# Designing a minibinder against a prepilin peptidase

The target was the leader peptidase (prepilin peptidase) / N-methyltransferase of Candidatus Planktophila lacus, possibly just one domain of it. Its site comprised helices and loops where small side chains lay among charged ones, many of them arginines.

Target sequence: MSQITPATAFTQPTTATISARIRAQRKARSLTLQDIERLSNGRIKAVVMGSYERGSRAISLARTIEIANLFTIPLSELIEESKNPERGSNDQLIFDLRKLREISLAVTGNEISKINAFVSAICARRRDWNGEILTLRSGDLDTLTLVLSAPRAAVQELLERFQLVIKVPEI

Starting binder, 82 residues: GVYYDSDYNEYVYEGYDENGERFIFAIMLDENNNVQTDYRDRSATVPFSSYDEAERFALRLVRILERGDVDAALREVIRALQ

Here is the predicted structure of the unmutated complex.
Amino acid sequence: MSQITPATAFTQPTTATISARIRAQRKARSLTLQDIERLSNGRIKAVVMGSYERGSRAISLARTIEIANLFTIPLSELIEESKNPERGSNDQLIFDLRKLREISLAVTGNEISKINAFVSAICARRRDWNGEILTLRSGDLDTLTLVLSAPRAAVQELLERFQLVIKVPEI
Amino acid sequence: GVYYDSDYNEYVYEGYDENGERFIFAIMLDENNNVQTDYRDRSATVPFSSYDEAERFALRLVRILERGDVDAALREVIRALQ
Repeated sequence: MSQITPATAFTQPTTATISARIRAQRKARSLTLQDIERLSNGRIKAVVMGSYERGSRAISLARTIEIANLFTIPLSELIEESKNPERGSNDQLIFDLRKLREISLAVTGNEISKINAFVSAICARRRDWNGEILTLRSGDLDTLTLVLSAPRAAVQELLERFQLVIKVPEI
Repeated sequence: GVYYDSDYNEYVYEGYDENGERFIFAIMLDENNNVQTDYRDRSATVPFSSYDEAERFALRLVRILERGDVDAALREVIRALQ
């Protein structure tokens, strides 16, 4: 009986997601880590901020609030539930071919080899070898789940972990 | 191993402890001739009178970490704060 897992859990942000959001806010403002230290009046050392962004240092709720205040954003911008990929716009996921090439040269792995074969087949069919990006539809993602023999969430996590998907900013 | 991030003037050591758990030891040269370190939620700021002195200290820590001797790197930081 204790083996049953609820099917309808919230999608909480991971530590990596929160770290990435913090970095994105800093980068969006063209601030250096040392600028953060100055703006915080020394309360957040530059090296510590770097550790938060890398996810190598645990961050407290109080410190997360302080960082949100530094950026003049509501706390929810850093900690809100991880949004599902926009369901109506999932048809236009953008795959970073340059990053895939870099990872393929640096890492040997069964999943990376399968992703390479998948991408190569699509690029060959489209004859788009000059592009640095590949737009994926929802059906292409479903096909990739079959190629990797993994659930959709695991495939999305893998793609995010290797930074293989580019998010197009909404206007 | 240790890598250098020139955008932040920072050396980052990635290592594994006795239990196989990954850890990061960060060494940053800041704008005020300090060496800032961060390791397992312990940070330190070691001041120097010149950039050259700070850089020599940072590189000494890097060499110790390249040997895998995190405890020795920590002892050097503690000694420098005395």

The binder initially met the target through strands and loops. Its Met28 and Gln36 lay against target Ala46 and Val47, while its Glu10, Glu31 and Asp38 formed salt bridges with target Arg54, Arg38 and Arg57, respectively.

Every structure and binding outcome here came from prediction, not measurement. Each trial made substitutions in the baseline, the best binder up to that point, and was judged against it.

## Tyr3Trp + Asp30Tyr

Tyr3Trp + Asp30Tyr ranked far worse. Binder Tyr3, on strand 1, had grazed target Arg54, and binder Asp30, on strand 3, had rested on target Gln34 near Glu37. The added bulk may have fitted poorly, but the variant could not be placed reliably.

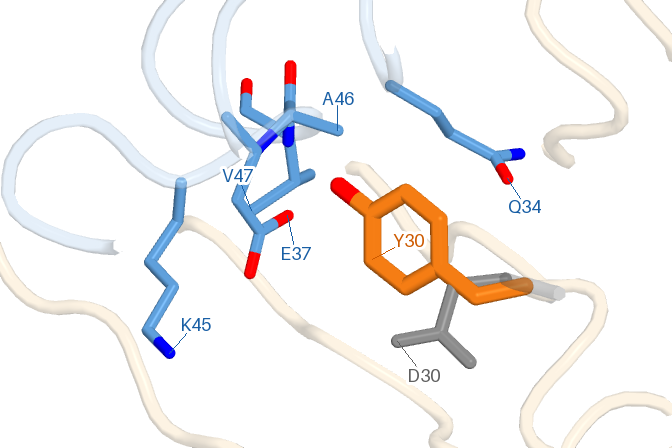
Asp30Tyr is shown near target Gln34 and Glu37, with the old side chain gray, the new one orange and target residues blue. Dashes in these pictures mark polar contacts in a single prediction; the text follows the consensus of the predictions, so the two can differ.

## Glu31Pro

Glu31Pro left the ranking about level and was not kept. This binder loop position still touched target Gln34 but gave up its salt bridge to target Arg38, suggesting that the bridge was dispensable.

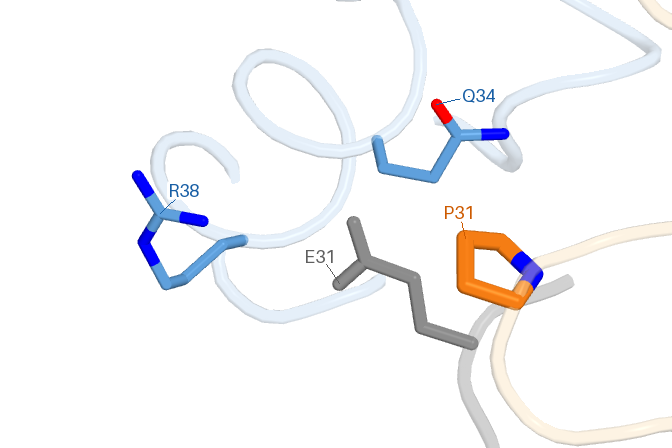
Glu31Pro is shown with target Gln34 and Arg38.

## Glu10Ala + Met28Trp

Glu10Ala + Met28Trp was predicted to diminish binding. It removed the strand 2 acid paired with target Arg54 and put a large ring where methionine had covered target Ala46 and Val47. No dependable model of the complex emerged, and the effects could not be separated.

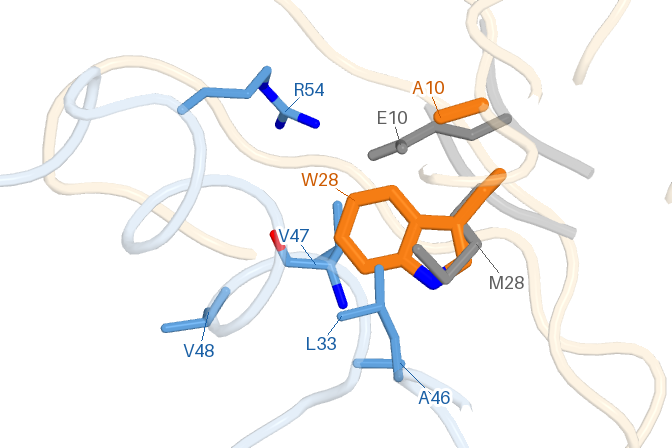
Glu10Ala + Met28Trp is shown with target Ala46, Val47 and Arg54.

## Ile24Trp + Glu31Asn + Gln36Arg

With Ile24Trp + Glu31Asn + Gln36Arg, the design ranked far worse, and its placement was uncertain. Binder Ile24 had leaned on target Ser56. Binder Gln36, on strand 4, had hydrogen-bonded to target Glu37 and the backbone of Ala46 and Val47. An amide both donates and accepts hydrogen bonds, whereas arginine's side chain only donates, one possible reason among several.

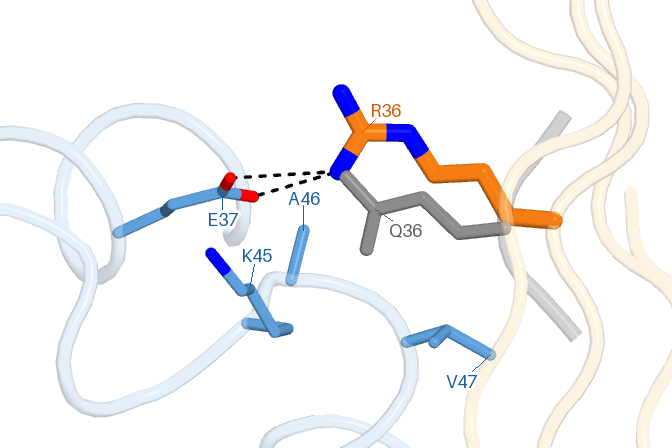
Gln36Arg is shown with target Glu37, Ala46 and Val47.

## Ile24Val + Asp38Glu

Ile24Val + Asp38Glu ranked worse. Binder Asp38, on strand 4, had touched target Val47, hydrogen-bonded to Ser51 and paired with Arg57. A longer acid might have spoiled that geometry, or valine might have fallen short of target Ser56; the model was too uncertain to tell.

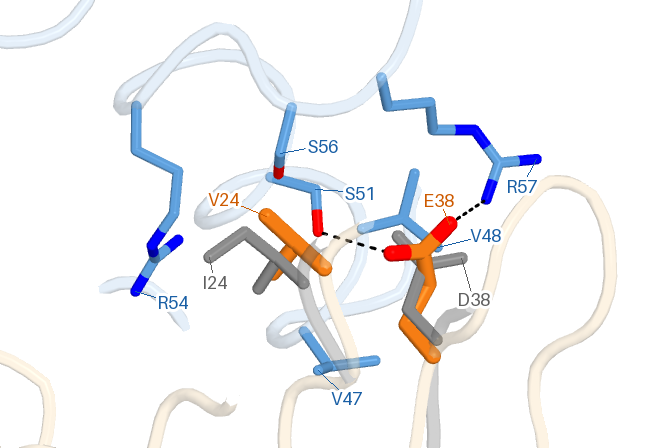
Ile24Val + Asp38Glu is shown with target Ser51, Ser56 and Arg57.

## Tyr8Thr + Ala26Arg + Met28Arg

Tyr8Thr + Ala26Arg + Met28Arg was predicted to diminish binding sharply, and gave no trustworthy arrangement. The binder lost a loop ring that had lain on target Arg26 and Leu33. It also gained strand 3 arginines at positions that had faced target Val47, plausibly a poor match for a nonpolar patch in basic surroundings.

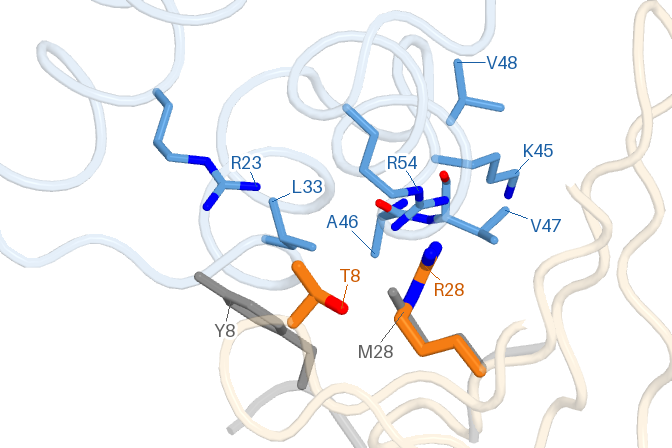
Tyr8Thr + Met28Arg is shown with target Leu33, Ala46 and Val47.

## Ser43Asp

Ser43Asp ranked better and became the baseline. Serine on binder strand 5 had only brushed target Val48 and Arg57. Aspartate settled against Val48 and formed salt bridges with target Lys45 and Arg57, while binder Thr45 gained a hydrogen bond to that lysine. Complementary charge probably explained the gain.

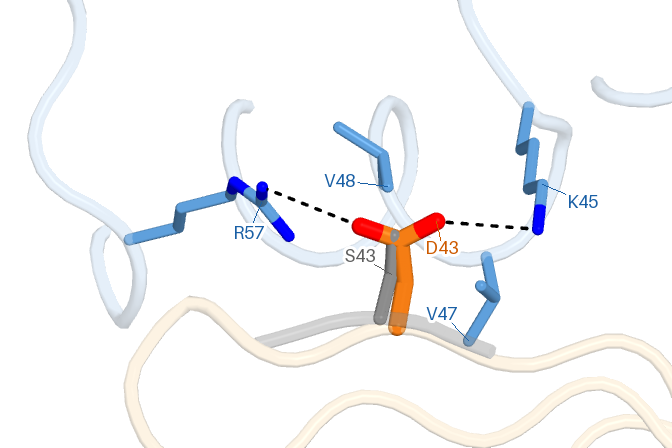
Ser43Asp is shown with target Lys45, Val48 and Arg57.

## Glu10Met

Glu10Met was predicted to boost binding and was carried forward. It traded a salt bridge with target Arg54 for packing against target Gly50, where the absent side chain may have left room for methionine. Binder Tyr3 and Asp5 engaged Arg54 instead, although binder Asp43 and Thr45 lost their polar links to target Lys45.

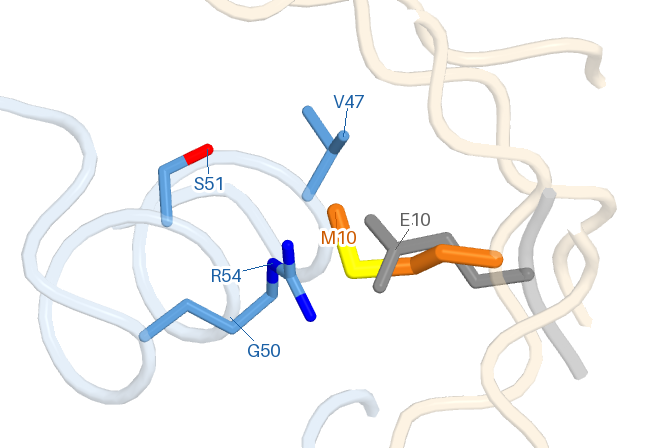
Glu10Met is shown with target Gly50 and Arg54.

## Ile24Glu + Glu31Asp

Ile24Glu + Glu31Asp ranked better, and both substitutions joined the baseline. Binder Glu24, on strand 3, added a salt bridge to target Arg54 and a hydrogen bond to Ser56, neither possible for isoleucine's side chain. Binder Asp31 exchanged the bridge to target Arg38 for hydrogen bonding with target Gln34. Either gain might have outweighed binder Asp5 losing its bridge to Arg54.

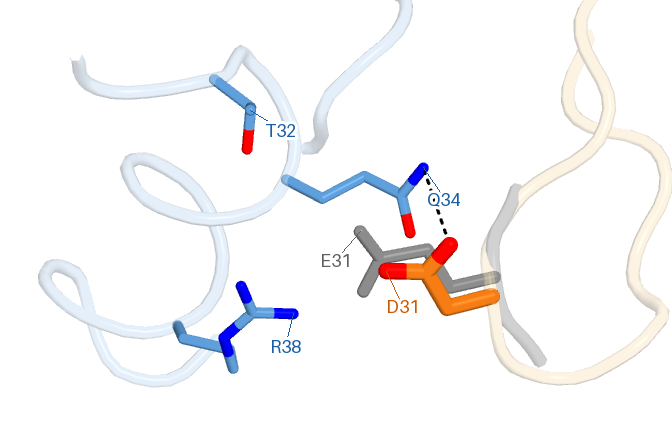
Glu31Asp is shown with target Gln34 and Arg38.

## Asp41Asn

Predicted binding hardly moved with Asp41Asn, so the baseline stood. This binder loop residue kept its packing and backbone hydrogen bond with target Arg57, contacts that apparently needed no negative charge.

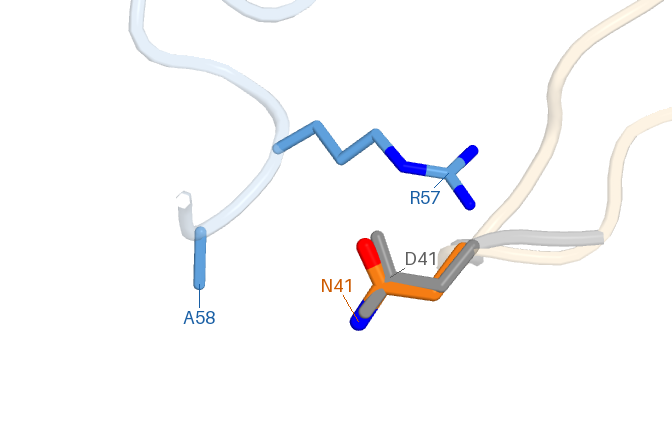
Asp41Asn is shown with target Arg57 and Ala58.

## Asp5Phe + Ala26Leu + Asp43Met

Asp5Phe + Ala26Leu + Asp43Met ranked far worse. Phenylalanine met target Arg54, leucine met target Val47, and methionine met target Lys45 and Val48. However, binder position 43 lost its salt bridge to target Arg57, and contacts with target Gln34 and Ser56 thinned. The new nonpolar packing seemingly could not compensate.

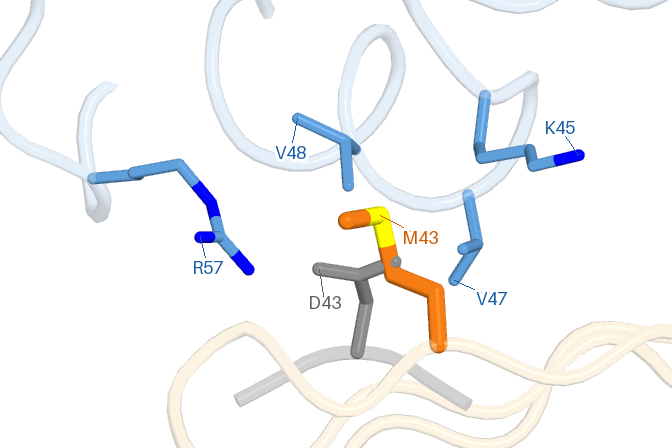
Asp43Met is shown with target Lys45, Val48 and Arg57.

## Asp30Glu

Asp30Glu was predicted to diminish binding. The longer acid left target Gln34 and sat near target Glu37, where like charges probably repelled. Neighbouring binder Asp31 also lost its packing and backbone hydrogen bond with Gln34.

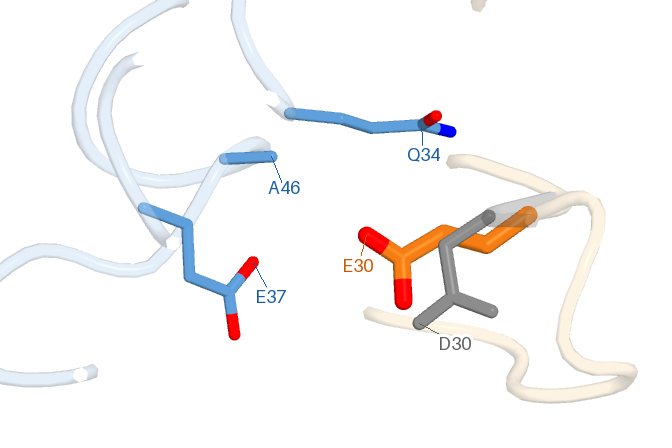
Asp30Glu is shown with target Gln34 and Glu37.

## Thr37Gln

Thr37Gln ranked far worse, with no reliable bound position. Binder Thr37 had scarcely reached target Val47, so contacts did not explain the drop. Threonine favors strands and may have supported strand 4 between binder Gln36 and Asp38.

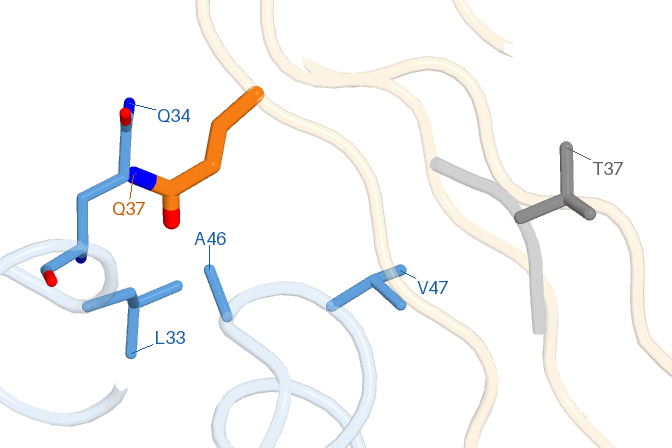
Thr37Gln is shown with target Ala46 and Val47.

## Tyr3Val + Glu24Ala

Tyr3Val + Glu24Ala made little difference to the ranking and was not adopted. Both binder positions lost touch with target Arg54, and the hydrogen bond to target Ser56 disappeared. Binder Asp5 regained its bridge to Arg54, perhaps standing in for the glutamate.

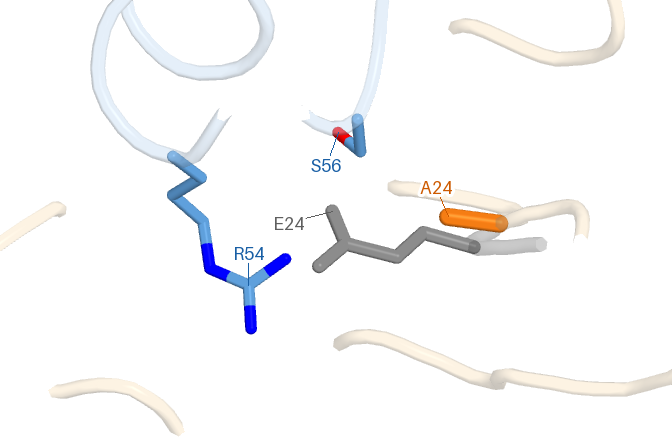
Glu24Ala is shown with target Arg54 and Ser56.

## Val12Gln

Val12Gln ranked about even with the baseline, which was retained. Glutamine on binder strand 2 lay against target Arg54, which valine had only skimmed, but the closer contact brought no evident benefit.

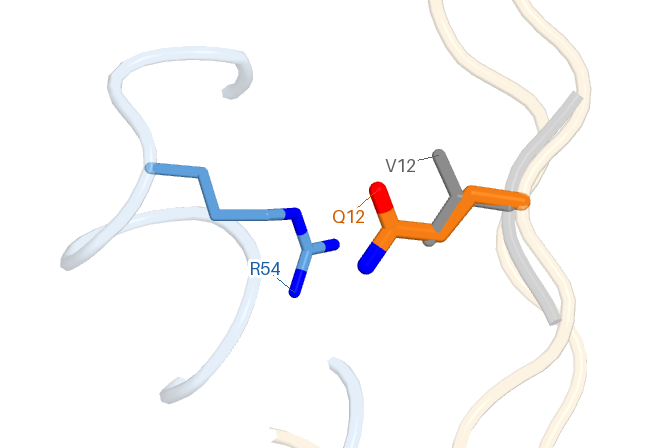
Val12Gln is shown with target Arg54.

## Met28His

The design ranked worse with Met28His. Histidine still covered target Ala46 and Val47 but no longer reached target Gln34. Although binder Asp43 and Thr45 recovered their links to target Lys45, flexible, nonpolar methionine appeared the better fit.

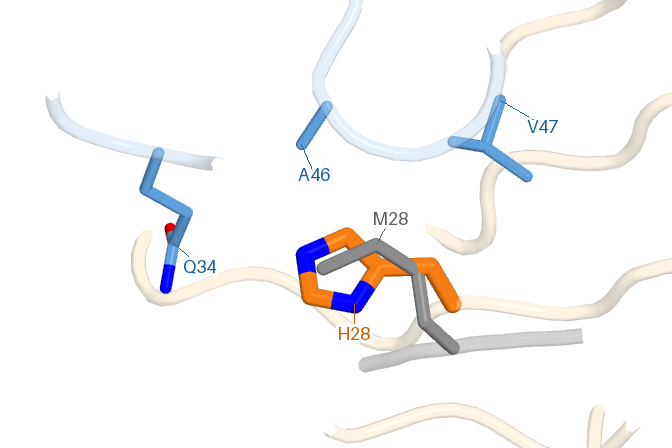
Met28His is shown with target Gln34, Ala46 and Val47.

## Ser6Glu

Ser6Glu left predicted binding essentially unchanged and was set aside. Neither residue at this binder loop position made lasting contact with the target, so the added charge presumably lacked a partner.

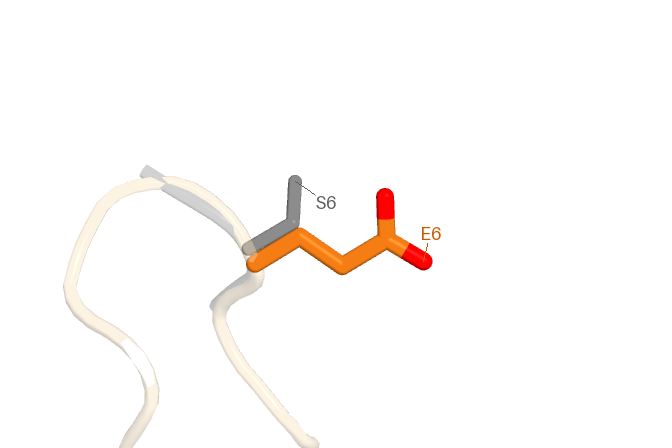
Ser6Glu is shown with no target residue near enough to draw.

## Val12Ile + Asp41Asn + Asp52Glu

Val12Ile + Asp41Asn + Asp52Glu was predicted to boost binding and was kept. Binder Ile12 pressed on target Arg54 more fully than valine had, and binder Asp7 gained a salt bridge to target Lys27. Binder Asn41 stayed against target Arg57 without its backbone hydrogen bond, while binder Glu52, in helix 1, remained off the interface. Asp41Asn alone had been neutral, but no trial isolated the source of this gain.

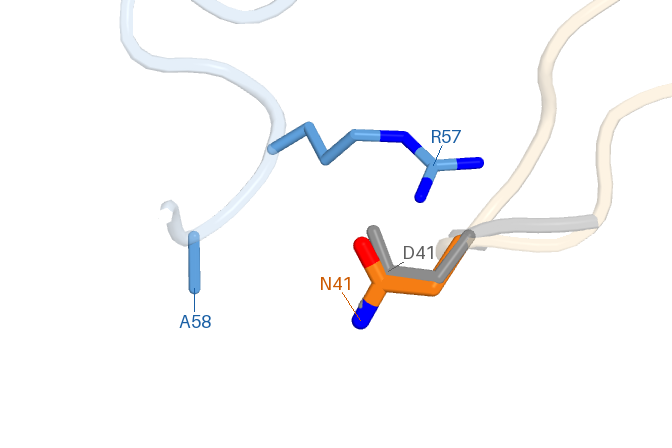
Asp41Asn is shown with target Arg57 and Ala58.

## Glu10Met + Val12Ile + Ile24Glu + Glu31Asp + Asp41Asn + Ser43Asp + Asp52Glu

The best design carried these substitutions and ranked far better than the start, with a confidently predicted interface.

Final binder: GVYYDSDYNMYIYEGYDENGERFEFAIMLDDNNNVQTDYRNRDATVPFSSYEEAERFALRLVRILERGDVDAALREVIRALQ

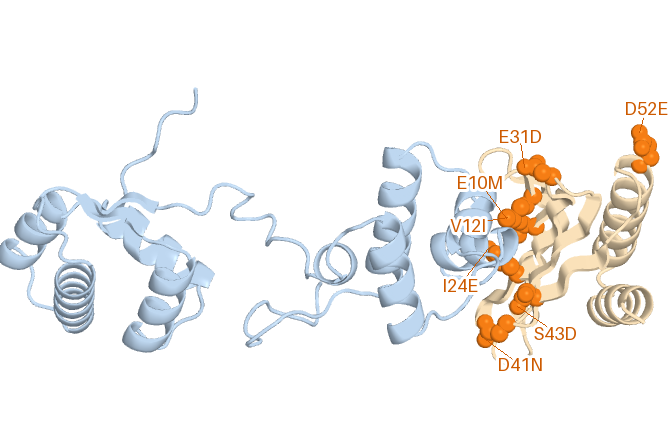
The final complex is shown with the target pale blue, the binder pale orange and side chains that differ from the start as orange spheres.

## What this target wanted from a binder

The predictions favored nonpolar packing bordered by well-placed acids. Methionines suited binder positions 10 and 28, both ending against target Val47. Binder Gln36 supplied an amide for the target backbone there, and binder Asp38 and Asp43 paired with target Arg57. Binder Tyr8 laid an aromatic ring across target Leu33, Gly50, Glu53 and Arg54. Single substitutions supported Met10, Met28 and Asp43; the case for Tyr8, Gln36 and Asp38 rested on contacts and combined changes.

Binder Ile12 and Glu24 met target Arg54, binder Asp31 met target Gln34, and binder Asn41 met target Arg57, though these positions tolerated some alternatives.

The predictions disfavored histidine at binder position 28, a longer acid at 30 and glutamine in place of Thr37. They also went against combinations that brought arginine or tryptophan to the target's Ala46 and Val47 patch, or that swapped binder Asp5 and Asp43 for nonpolar bulk.